# Designing a minibinder for a bacterial RidA family protein

Target, a bacterial RidA family protein: MGAYASYSRAVKLKDRILVSGTTATHDDHVIGGSDVKAQTYFIIDKIETSIKSLGGSLKDVIRTRVFIKNLSDWELIAKIHGERFKNIMPTNTLVQVAGLIGDDYLVEIEAEAVIEK

Starting minibinder: SEAERAARILRERLPLEGDSAPVTVPAERYAGDRAPPGFVATVRFVRTDQGVFVSVMSRPADPARVGDDADVLEARLLTADELRALLERVAGIR

Modelled complex:
């Protein structure tokens, strides 16, 4: 996808890390299938891994934006977000969208981090 | 049900924070002799309504090492028997 649409999964400029909208994709499969809980945990792990590969950690996240397919999933997704970002306290947006790229994706999350040295 | 059996095994054997718990081991413990040296595998167990889902991500063990060496090794729903075997392999839980 990145080469096709000319974007990076994540970029770092100085102390800032930006992570592109991330879905539960791996090798053209929807990780977690129709289970929004499994998709959300996997997405946050992918975001964390991307940040670590650029020298940061999840504690450096200052903003998340969460885009969900079905509004009724909001509370479950918010609970998982709260668990994973406990004591990190990023700013957050959580909104329903008309669709995600791929019929089976239920959640997409983007993140911004700032590494303090 | 299979899902309920797997969830019970997980609850009884691994403390969860919310609905998941990570376990990090040397990648060799998870993938055997084919694992690259100096990597760890983090196995996240997730309790779901459909049973126990697992995802496994590898990365260099050195936290200061940066780069694109991380990978997703496995991500799927486990049967109760598969869960028991994986817990024994990565956490030493019988």
């Amino acid at each position: 996808m990145g080469a096709y649409a000319s974007y990076s999964r994540a970029v770092k400029l100085k102390d800032r890390i930006l992570v592109s909208g991330t879905t539960a994709t791996h090798d053209d499969h929807v990780i977690g299938g129709s289970d929004v809980k499994a998709q959300t945990y996997f997405i946050i792990d992918k975001i964390e891994t991307s940040i670590k590969s650029l020298g940061g950690s999840l504690k450096d996240v200052i903003r998340t934006r969460v885009f969900i397919k079905n509004l009724s999933d909001w509370e479950l997704i918010a609970k998982i977000h709260g668990e994973r970002f406990k004591n990190i306290m990023p700013t957050n947006t959580l909104v329903q969208v008309a669709g995600l790229i791929g019929d089976d994706y239920l959640v997409e999350i983007e993140a911004e981090a700032v590494i303090e040295k | 049900s299979e899902a309920e059996r797997a969830a019970r095994i997980l609850r009884e054997r691994l403390p969860l924070e919310g609905d998941s718990a990570p376990v990090t081991v040397p990648a060799e413990r998870y993938a055997g002799d084919r694992a690259p040296p100096g990597f760890v595998a983090t196995v996240r167990f997730v309790r779901t309504d459909q049973g126990v889902f697992v995802s496994v991500m590898s990365r260099p063990a050195d936290p200061a090492r940066v780069g694109d060496d991380a990978d997703v090794l496995e991500a799927r729903l486990l049967t109760a028997d598969e869960l028991r075997a994986l817990l024994e392999r990565v956490a030493g839980i019988r």

All structures here are modelled, so every effect on binding is a prediction rather than a measurement.

## Round 1

Should A70P be considered a gain-of-binding variant?

Prediction: No, it loses binding.

Binder loop residue Ala70 only grazes target Thr49. Proline presses closer, but binder Val66 loses contact with target Ser53, and the backbone hydrogen bond between binder Gly67 and that serine disappears. Proline's rigidity may distort the loop. The starting design remains the incumbent, the best so far.

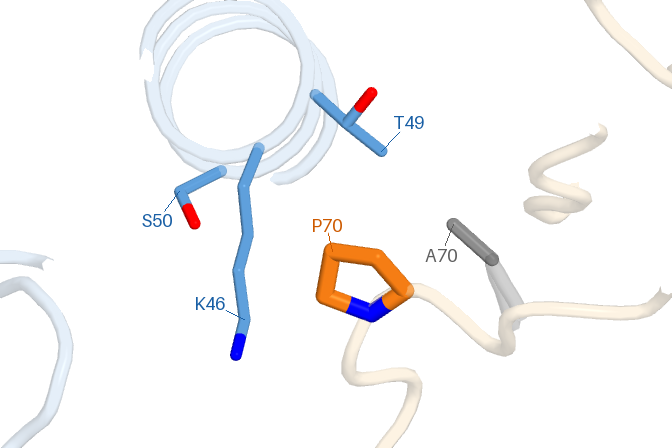
A70P, with the old side chain gray, the new one orange, and target Lys46, Thr49 and Ser50 blue. Here and below, any dashes link polar atoms that lie close in one sampled model; the description keeps to bonds found in a majority of the models.

## Round 2

Up, down, or flat: binding after F53M?

Prediction: Down.

On the binder's third strand, Phe53 rests against target Ile31, Gly32 and Ala38. Methionine lets go of Gly32, although binder Ala70 gains contact with target Thr49. A flat ring probably covers the glycine backbone better than a flexible chain does. Phe53 stays.

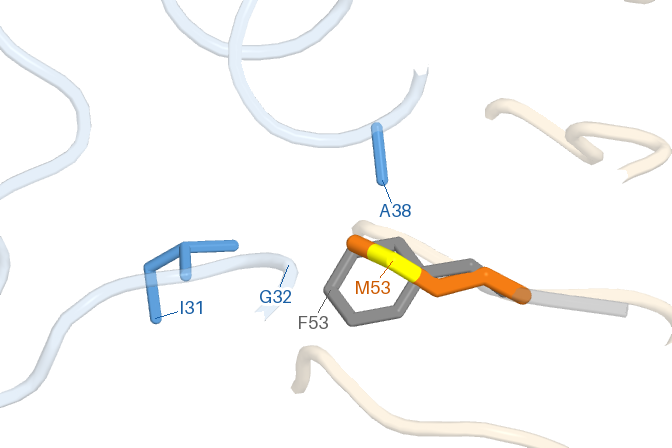
F53M beside target Ile31, Gly32 and Ala38.

## Round 3

Does D71A strengthen binding to the target?

Prediction: No, binding stays about the same.

Asp71, on the binder's fourth strand, merely brushes target His26, and alanine makes no lasting contact. The carboxylate seems to contribute little, and the incumbent is unchanged.

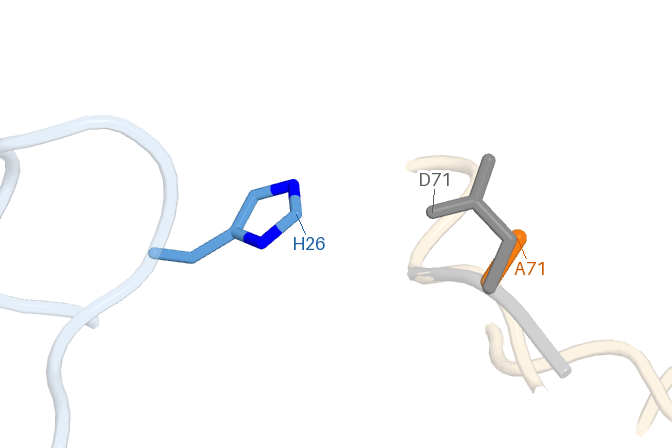
D71A near target His26.

## Round 4

Does S20A improve binding to the target?

Prediction: No, it makes binding worse.

Ser20, on the binder's first strand, lies against target Tyr41, and so does alanine. The contacts do not explain the loss, though the hydroxyl may suit these polar surroundings. Serine is kept.

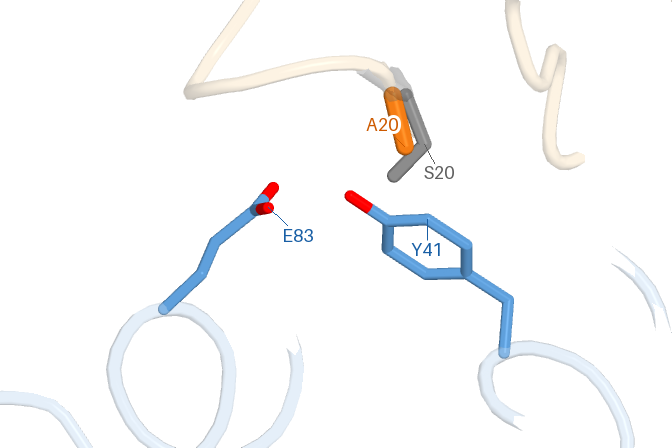
S20A with target Tyr41 and Glu83.

## Round 5

What is F53E+M57Q+A75L likely to do to binding?

Prediction: Likely diminish it sharply.

In the incumbent, Phe53 and fourth-strand Ala75 meet target Ile31, while third-strand Met57 lies across target Phe42, Asp45 and Lys46. The variant cannot be placed reliably on the target and is dropped. Putting charged and polar groups into hydrophobic contacts is a plausible cause, but no mutation is isolated.

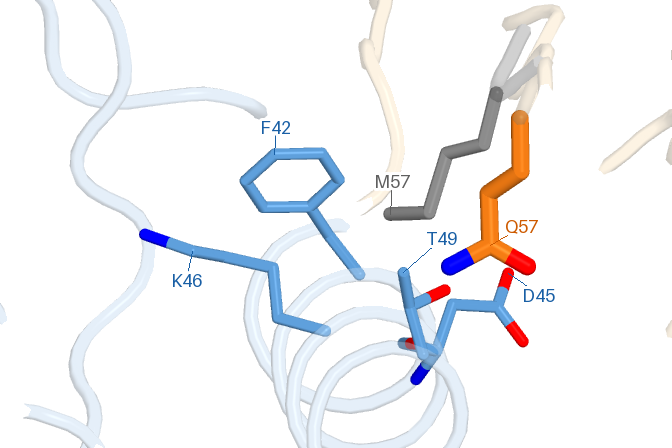
M57Q with target Phe42, Asp45, Lys46 and Thr49, the variant laid onto the earlier design's pose.

## Round 6

Should I prioritize R44F+R59I+D71N when choosing which binders to make?

Prediction: No, deprioritize it; binding is expected to fall.

Arg44, on the binder's second strand, forms a salt bridge with target Asp45 and touches target Tyr41 and Arg84. Phenylalanine removes the like charge near Arg84 but keeps only packing against Asp45. Binder Ile59 retains target Lys52 and adds Ser53, while binder Asn71 has no steady partner. Binder Glu17 and Asp19 lose packing against target Glu83 and Lys37, respectively. The missing salt bridge may matter, though the effects cannot be separated. The incumbent stands.

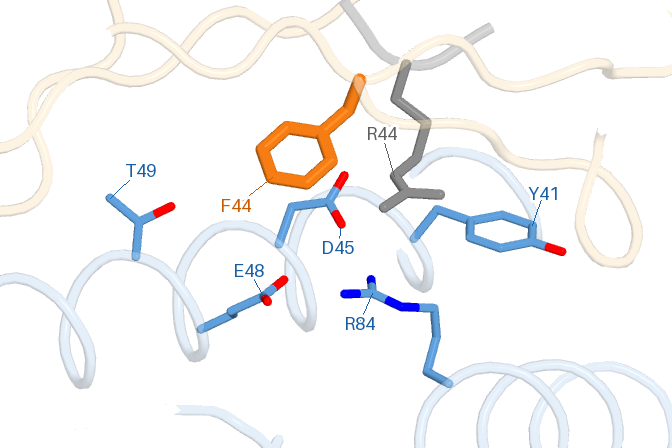
R44F among target Tyr41, Asp45, Glu48, Thr49 and Arg84.

## Round 7

Should M57F be considered a gain-of-binding variant?

Prediction: Yes, it gains binding.

Binder Met57 lies along a target helix, touching Phe42, Asp45 and Lys46. Phenylalanine keeps these contacts and extends to target Thr49. Its broad, rigid ring probably covers more of the helix, pairing with an aromatic neighbour and the carbon portions of the polar side chains. The M57F variant becomes the incumbent.

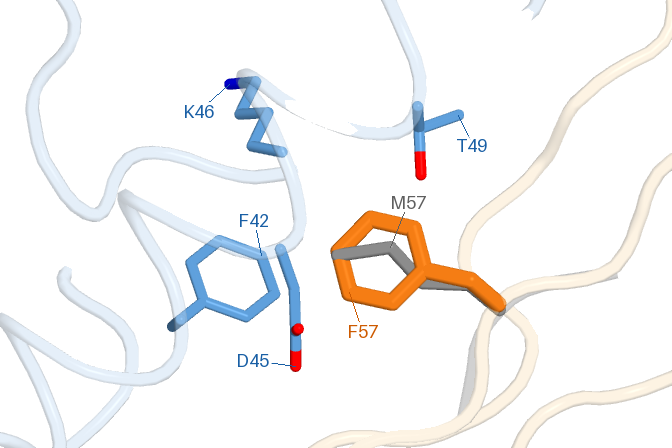
M57F against target Phe42, Asp45, Lys46 and Thr49.

## Round 8

Up, down, or flat: binding after A70P, now alongside binder Phe57?

Prediction: Down, by a large margin.

Proline again settles against target Thr49, and binder Gly67 loses a hydrogen bond to target Ser53. Binder Asp69 gains a salt bridge with target Arg9, but binder Arg59 approaches the like charge of target Lys52. As before, the loop seems to tolerate proline poorly. Ala70 stays.

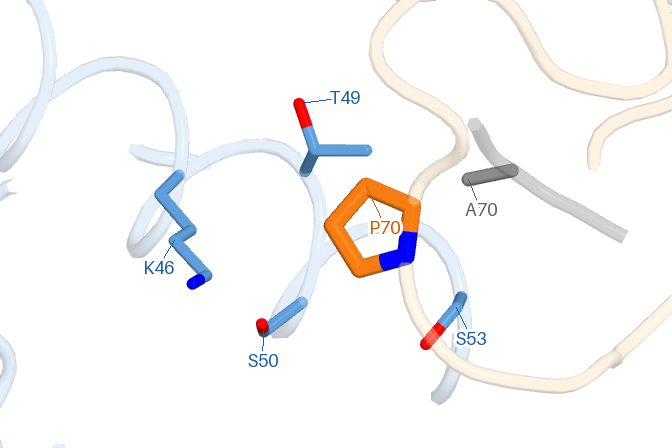
A70P with target Lys46, Thr49, Ser50 and Ser53.

## Round 9

Does D68E strengthen binding to the target?

Prediction: No, binding gets much weaker.

Neither acid at this binder loop position touches the target steadily. Yet binder Val66 loses target Leu54, and binder Gly67 loses a hydrogen bond to target Ser53. The effect appears indirect, perhaps through loop shape. The mutation is set aside.

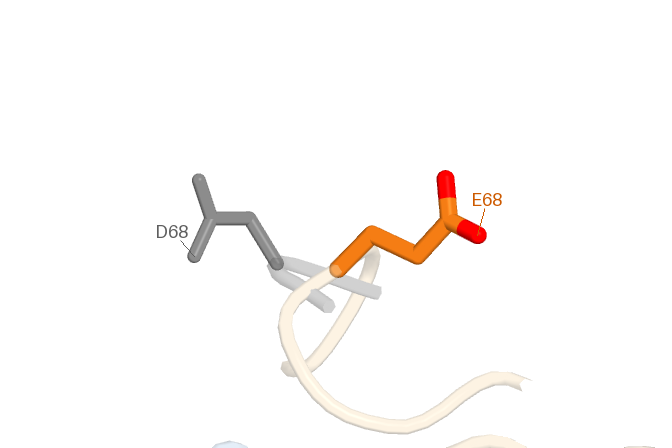
D68E, with no target residue close enough to draw.

## Round 10

Does D19E+F57S+G67H improve binding to the target?

Prediction: No, it makes binding far worse.

In the incumbent, loop residue Asp19 forms a salt bridge with target Lys37, Phe57 covers the helix, and Gly67 bonds to the backbone of target Ser53. The variant has no dependable modelled arrangement. Serine probably leaves the helix uncovered, and histidine may strain the loop, but individual effects are unresolved. Nothing carries forward.

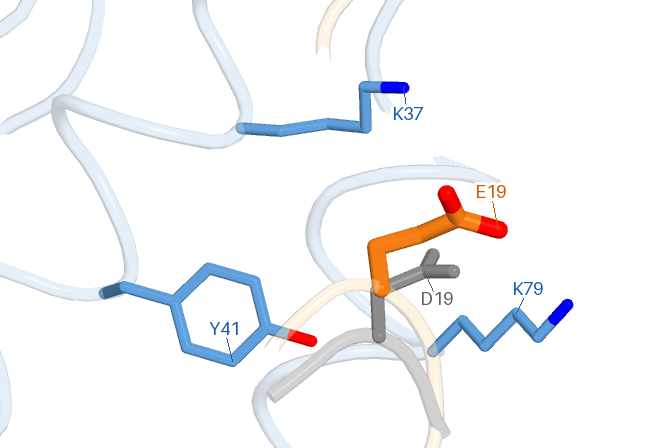
D19E with target Lys37, Tyr41 and Lys79.

## Round 11

What is A70V+V72N+A75L likely to do to binding?

Prediction: Likely diminish it greatly.

Val72, on the binder's fourth strand, nestles against target His26 and Phe42; asparagine loses both. Binder Leu75 keeps target Ile31 and adds Gly32 and Phe42, including a backbone hydrogen bond to Gly32. Meanwhile binder Phe53 trades target Ile31 for Asp35, and binder Val70 only skims target Thr49. Lost hydrophobic packing at 72 or crowding by leucine could be responsible. The incumbent holds.

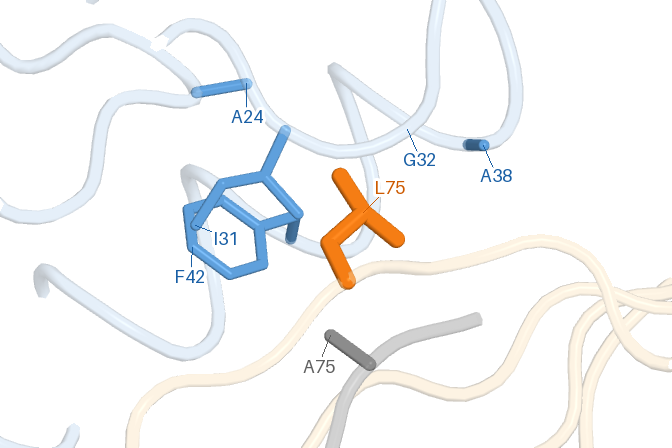
A75L among target Ala24, Ile31, Gly32, Ala38 and Phe42.

## Round 12

Should I prioritize R59G when choosing which binders to make?

Prediction: No, deprioritize it; modelled binding falls steeply.

Arg59, on the binder's third strand, leans against target Lys52, a contact glycine cannot keep. Binder Ser55 also loses target Phe42, and binder Gly67 loses a hydrogen bond to target Ser53. Arginine's long chain apparently offers useful packing despite the like charges, and glycine may also loosen the strand. Arg59 stays.

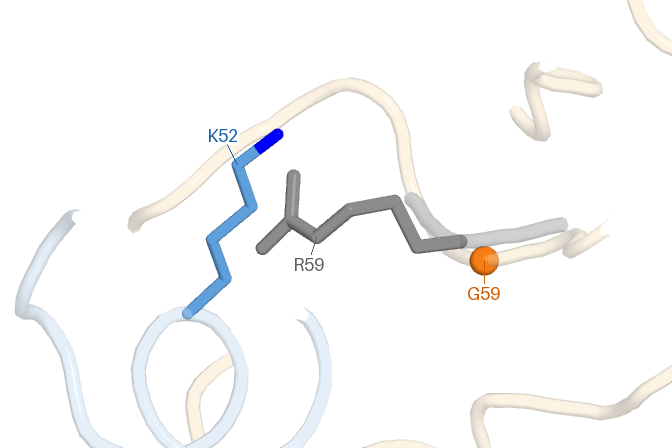
R59G beside target Lys52.

## Round 13

Should G18N+F57A+A70L be considered a gain-of-binding variant?

Prediction: No, it loses binding.

Binder Ala57 no longer reaches the helix. The binder shifts, and its Leu70 takes over target Phe42, Asp45, Lys46 and Thr49. Binder loop residue Asn18 meets target Glu83 more closely than glycine does, but binder Asp19 loses its packing and hydrogen bond with target Tyr41. Leucine may compensate for the missing ring only in part. The variant is discarded.

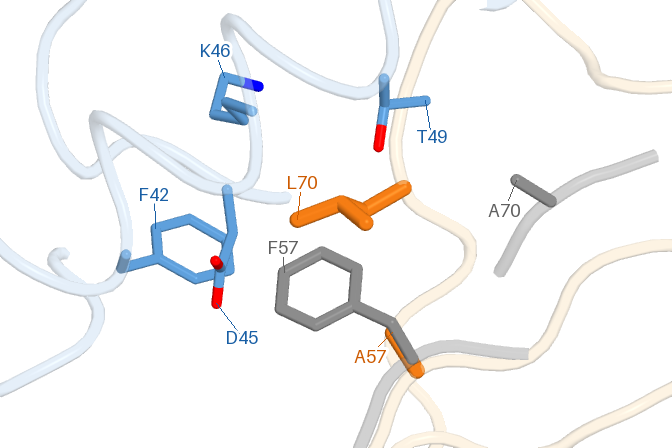
A70L and F57A with target Phe42, Asp45, Lys46 and Thr49, the old binder laid onto the new pose.

## Round 14

Up, down, or flat: binding after F39W+D68E+D69E?

Prediction: Up.

Binder positions 39, on the second strand, and 69, in the loop, have no steady target contact before or after. Binder Glu68 just reaches target Ser53, and binder Ala70 settles against target Thr49, while binder Gly67 loses a hydrogen bond to Ser53. These changes do not explain the gain. Since D68E alone is strongly unfavorable, its effect is presumably altered or outweighed here. All three mutations enter the incumbent.

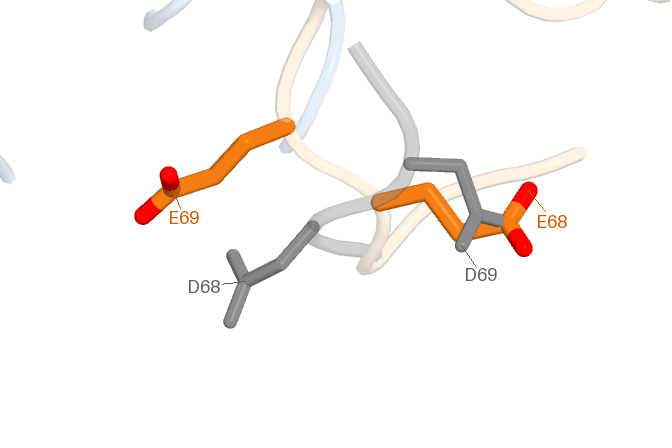
D69E and D68E, with no target residue near enough to show.

## Round 15

Does E17Y+F57K+V72M strengthen binding to the target?

Prediction: No, binding gets far weaker.

Tyrosine removes the charge that binder loop residue Glu17 pairs with target Lys86. Lysine at binder position 57 would sit near the like charge of target Lys46, and methionine at 72 might crowd target His26 and Phe42. These remain possibilities, since modelling yields no trustworthy complex. The incumbent is retained.

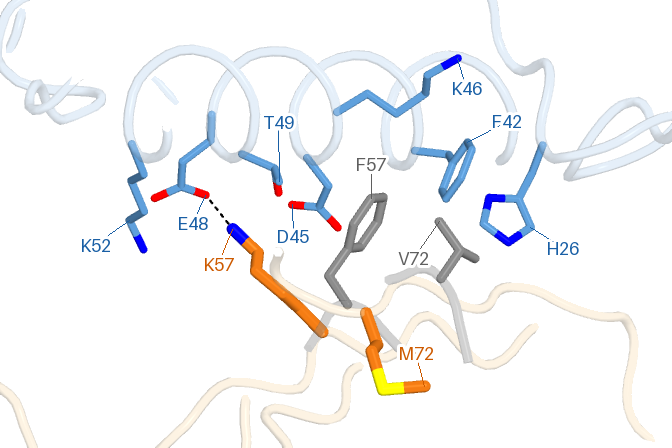
F57K and V72M with target His26, Phe42, Asp45, Lys46, Glu48, Thr49 and Lys52.

## Round 16

Does V46A improve binding to the target?

Prediction: Yes.

Val46, on the binder's second strand, touches target Lys37 and Tyr41; alanine keeps only Tyr41. Binder Thr48 now meets target Lys37 and Ala38, and binder Ser20 gains a backbone hydrogen bond to target Glu83. Binder Asp19 gives up its Tyr41 contacts and its packing against Lys37, but keeps the salt bridge. The smaller side chain may let the strand settle closer. V46A is carried forward.

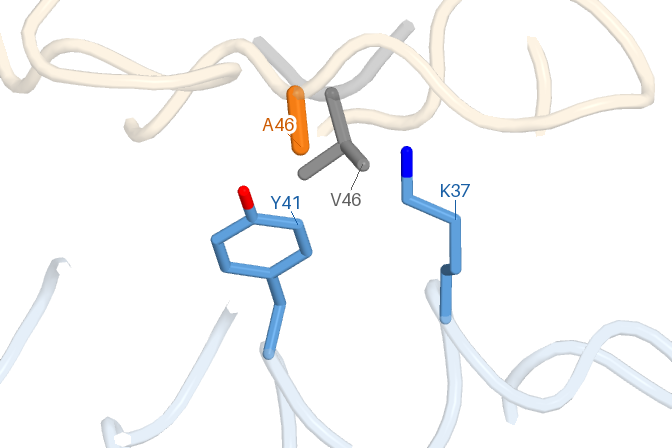
V46A beside target Lys37 and Tyr41.

## What this target wants from a binder

The best design carries F39W+V46A+M57F+D68E+D69E. It is predicted to bind far better than the start, with a confidently modelled interface.

Final sequence: SEAERAARILRERLPLEGDSAPVTVPAERYAGDRAPPGWVATVRFARTDQGVFVSVFSRPADPARVGEEADVLEARLLTADELRALLERVAGIR

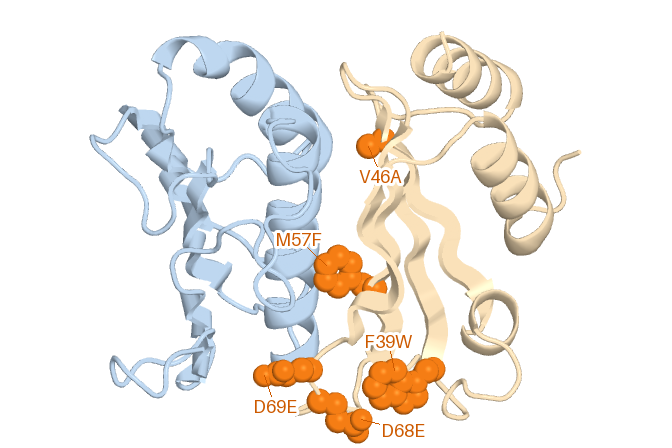
The whole final complex, with the target pale blue, the binder pale orange, and side chains that differ from the start as orange spheres.

The predictions favor aromatic rings at binder positions 53 and 57: the first over target Ile31, Gly32 and Ala38, the second across target Phe42, Asp45, Lys46 and Thr49. They also favor small alanine at 46 and serine at 20, both against target Tyr41, and arginine's long chain at 59 beside target Lys52.

Combined mutations suggest, less firmly, keeping binder Val72 as a compact hydrophobic contact with target His26 and Phe42. The same caution applies to the salt bridges from binder Glu17, Asp19 and Arg44 to target Lys86, Lys37 and Asp45, respectively.

The predictions disfavor proline at binder position 70, glycine at 59, and combinations that put small or polar residues at 57. The loop that holds binder Gly67 against the backbone of target Ser53 appears sensitive to context, so mutations there are best judged in the full design.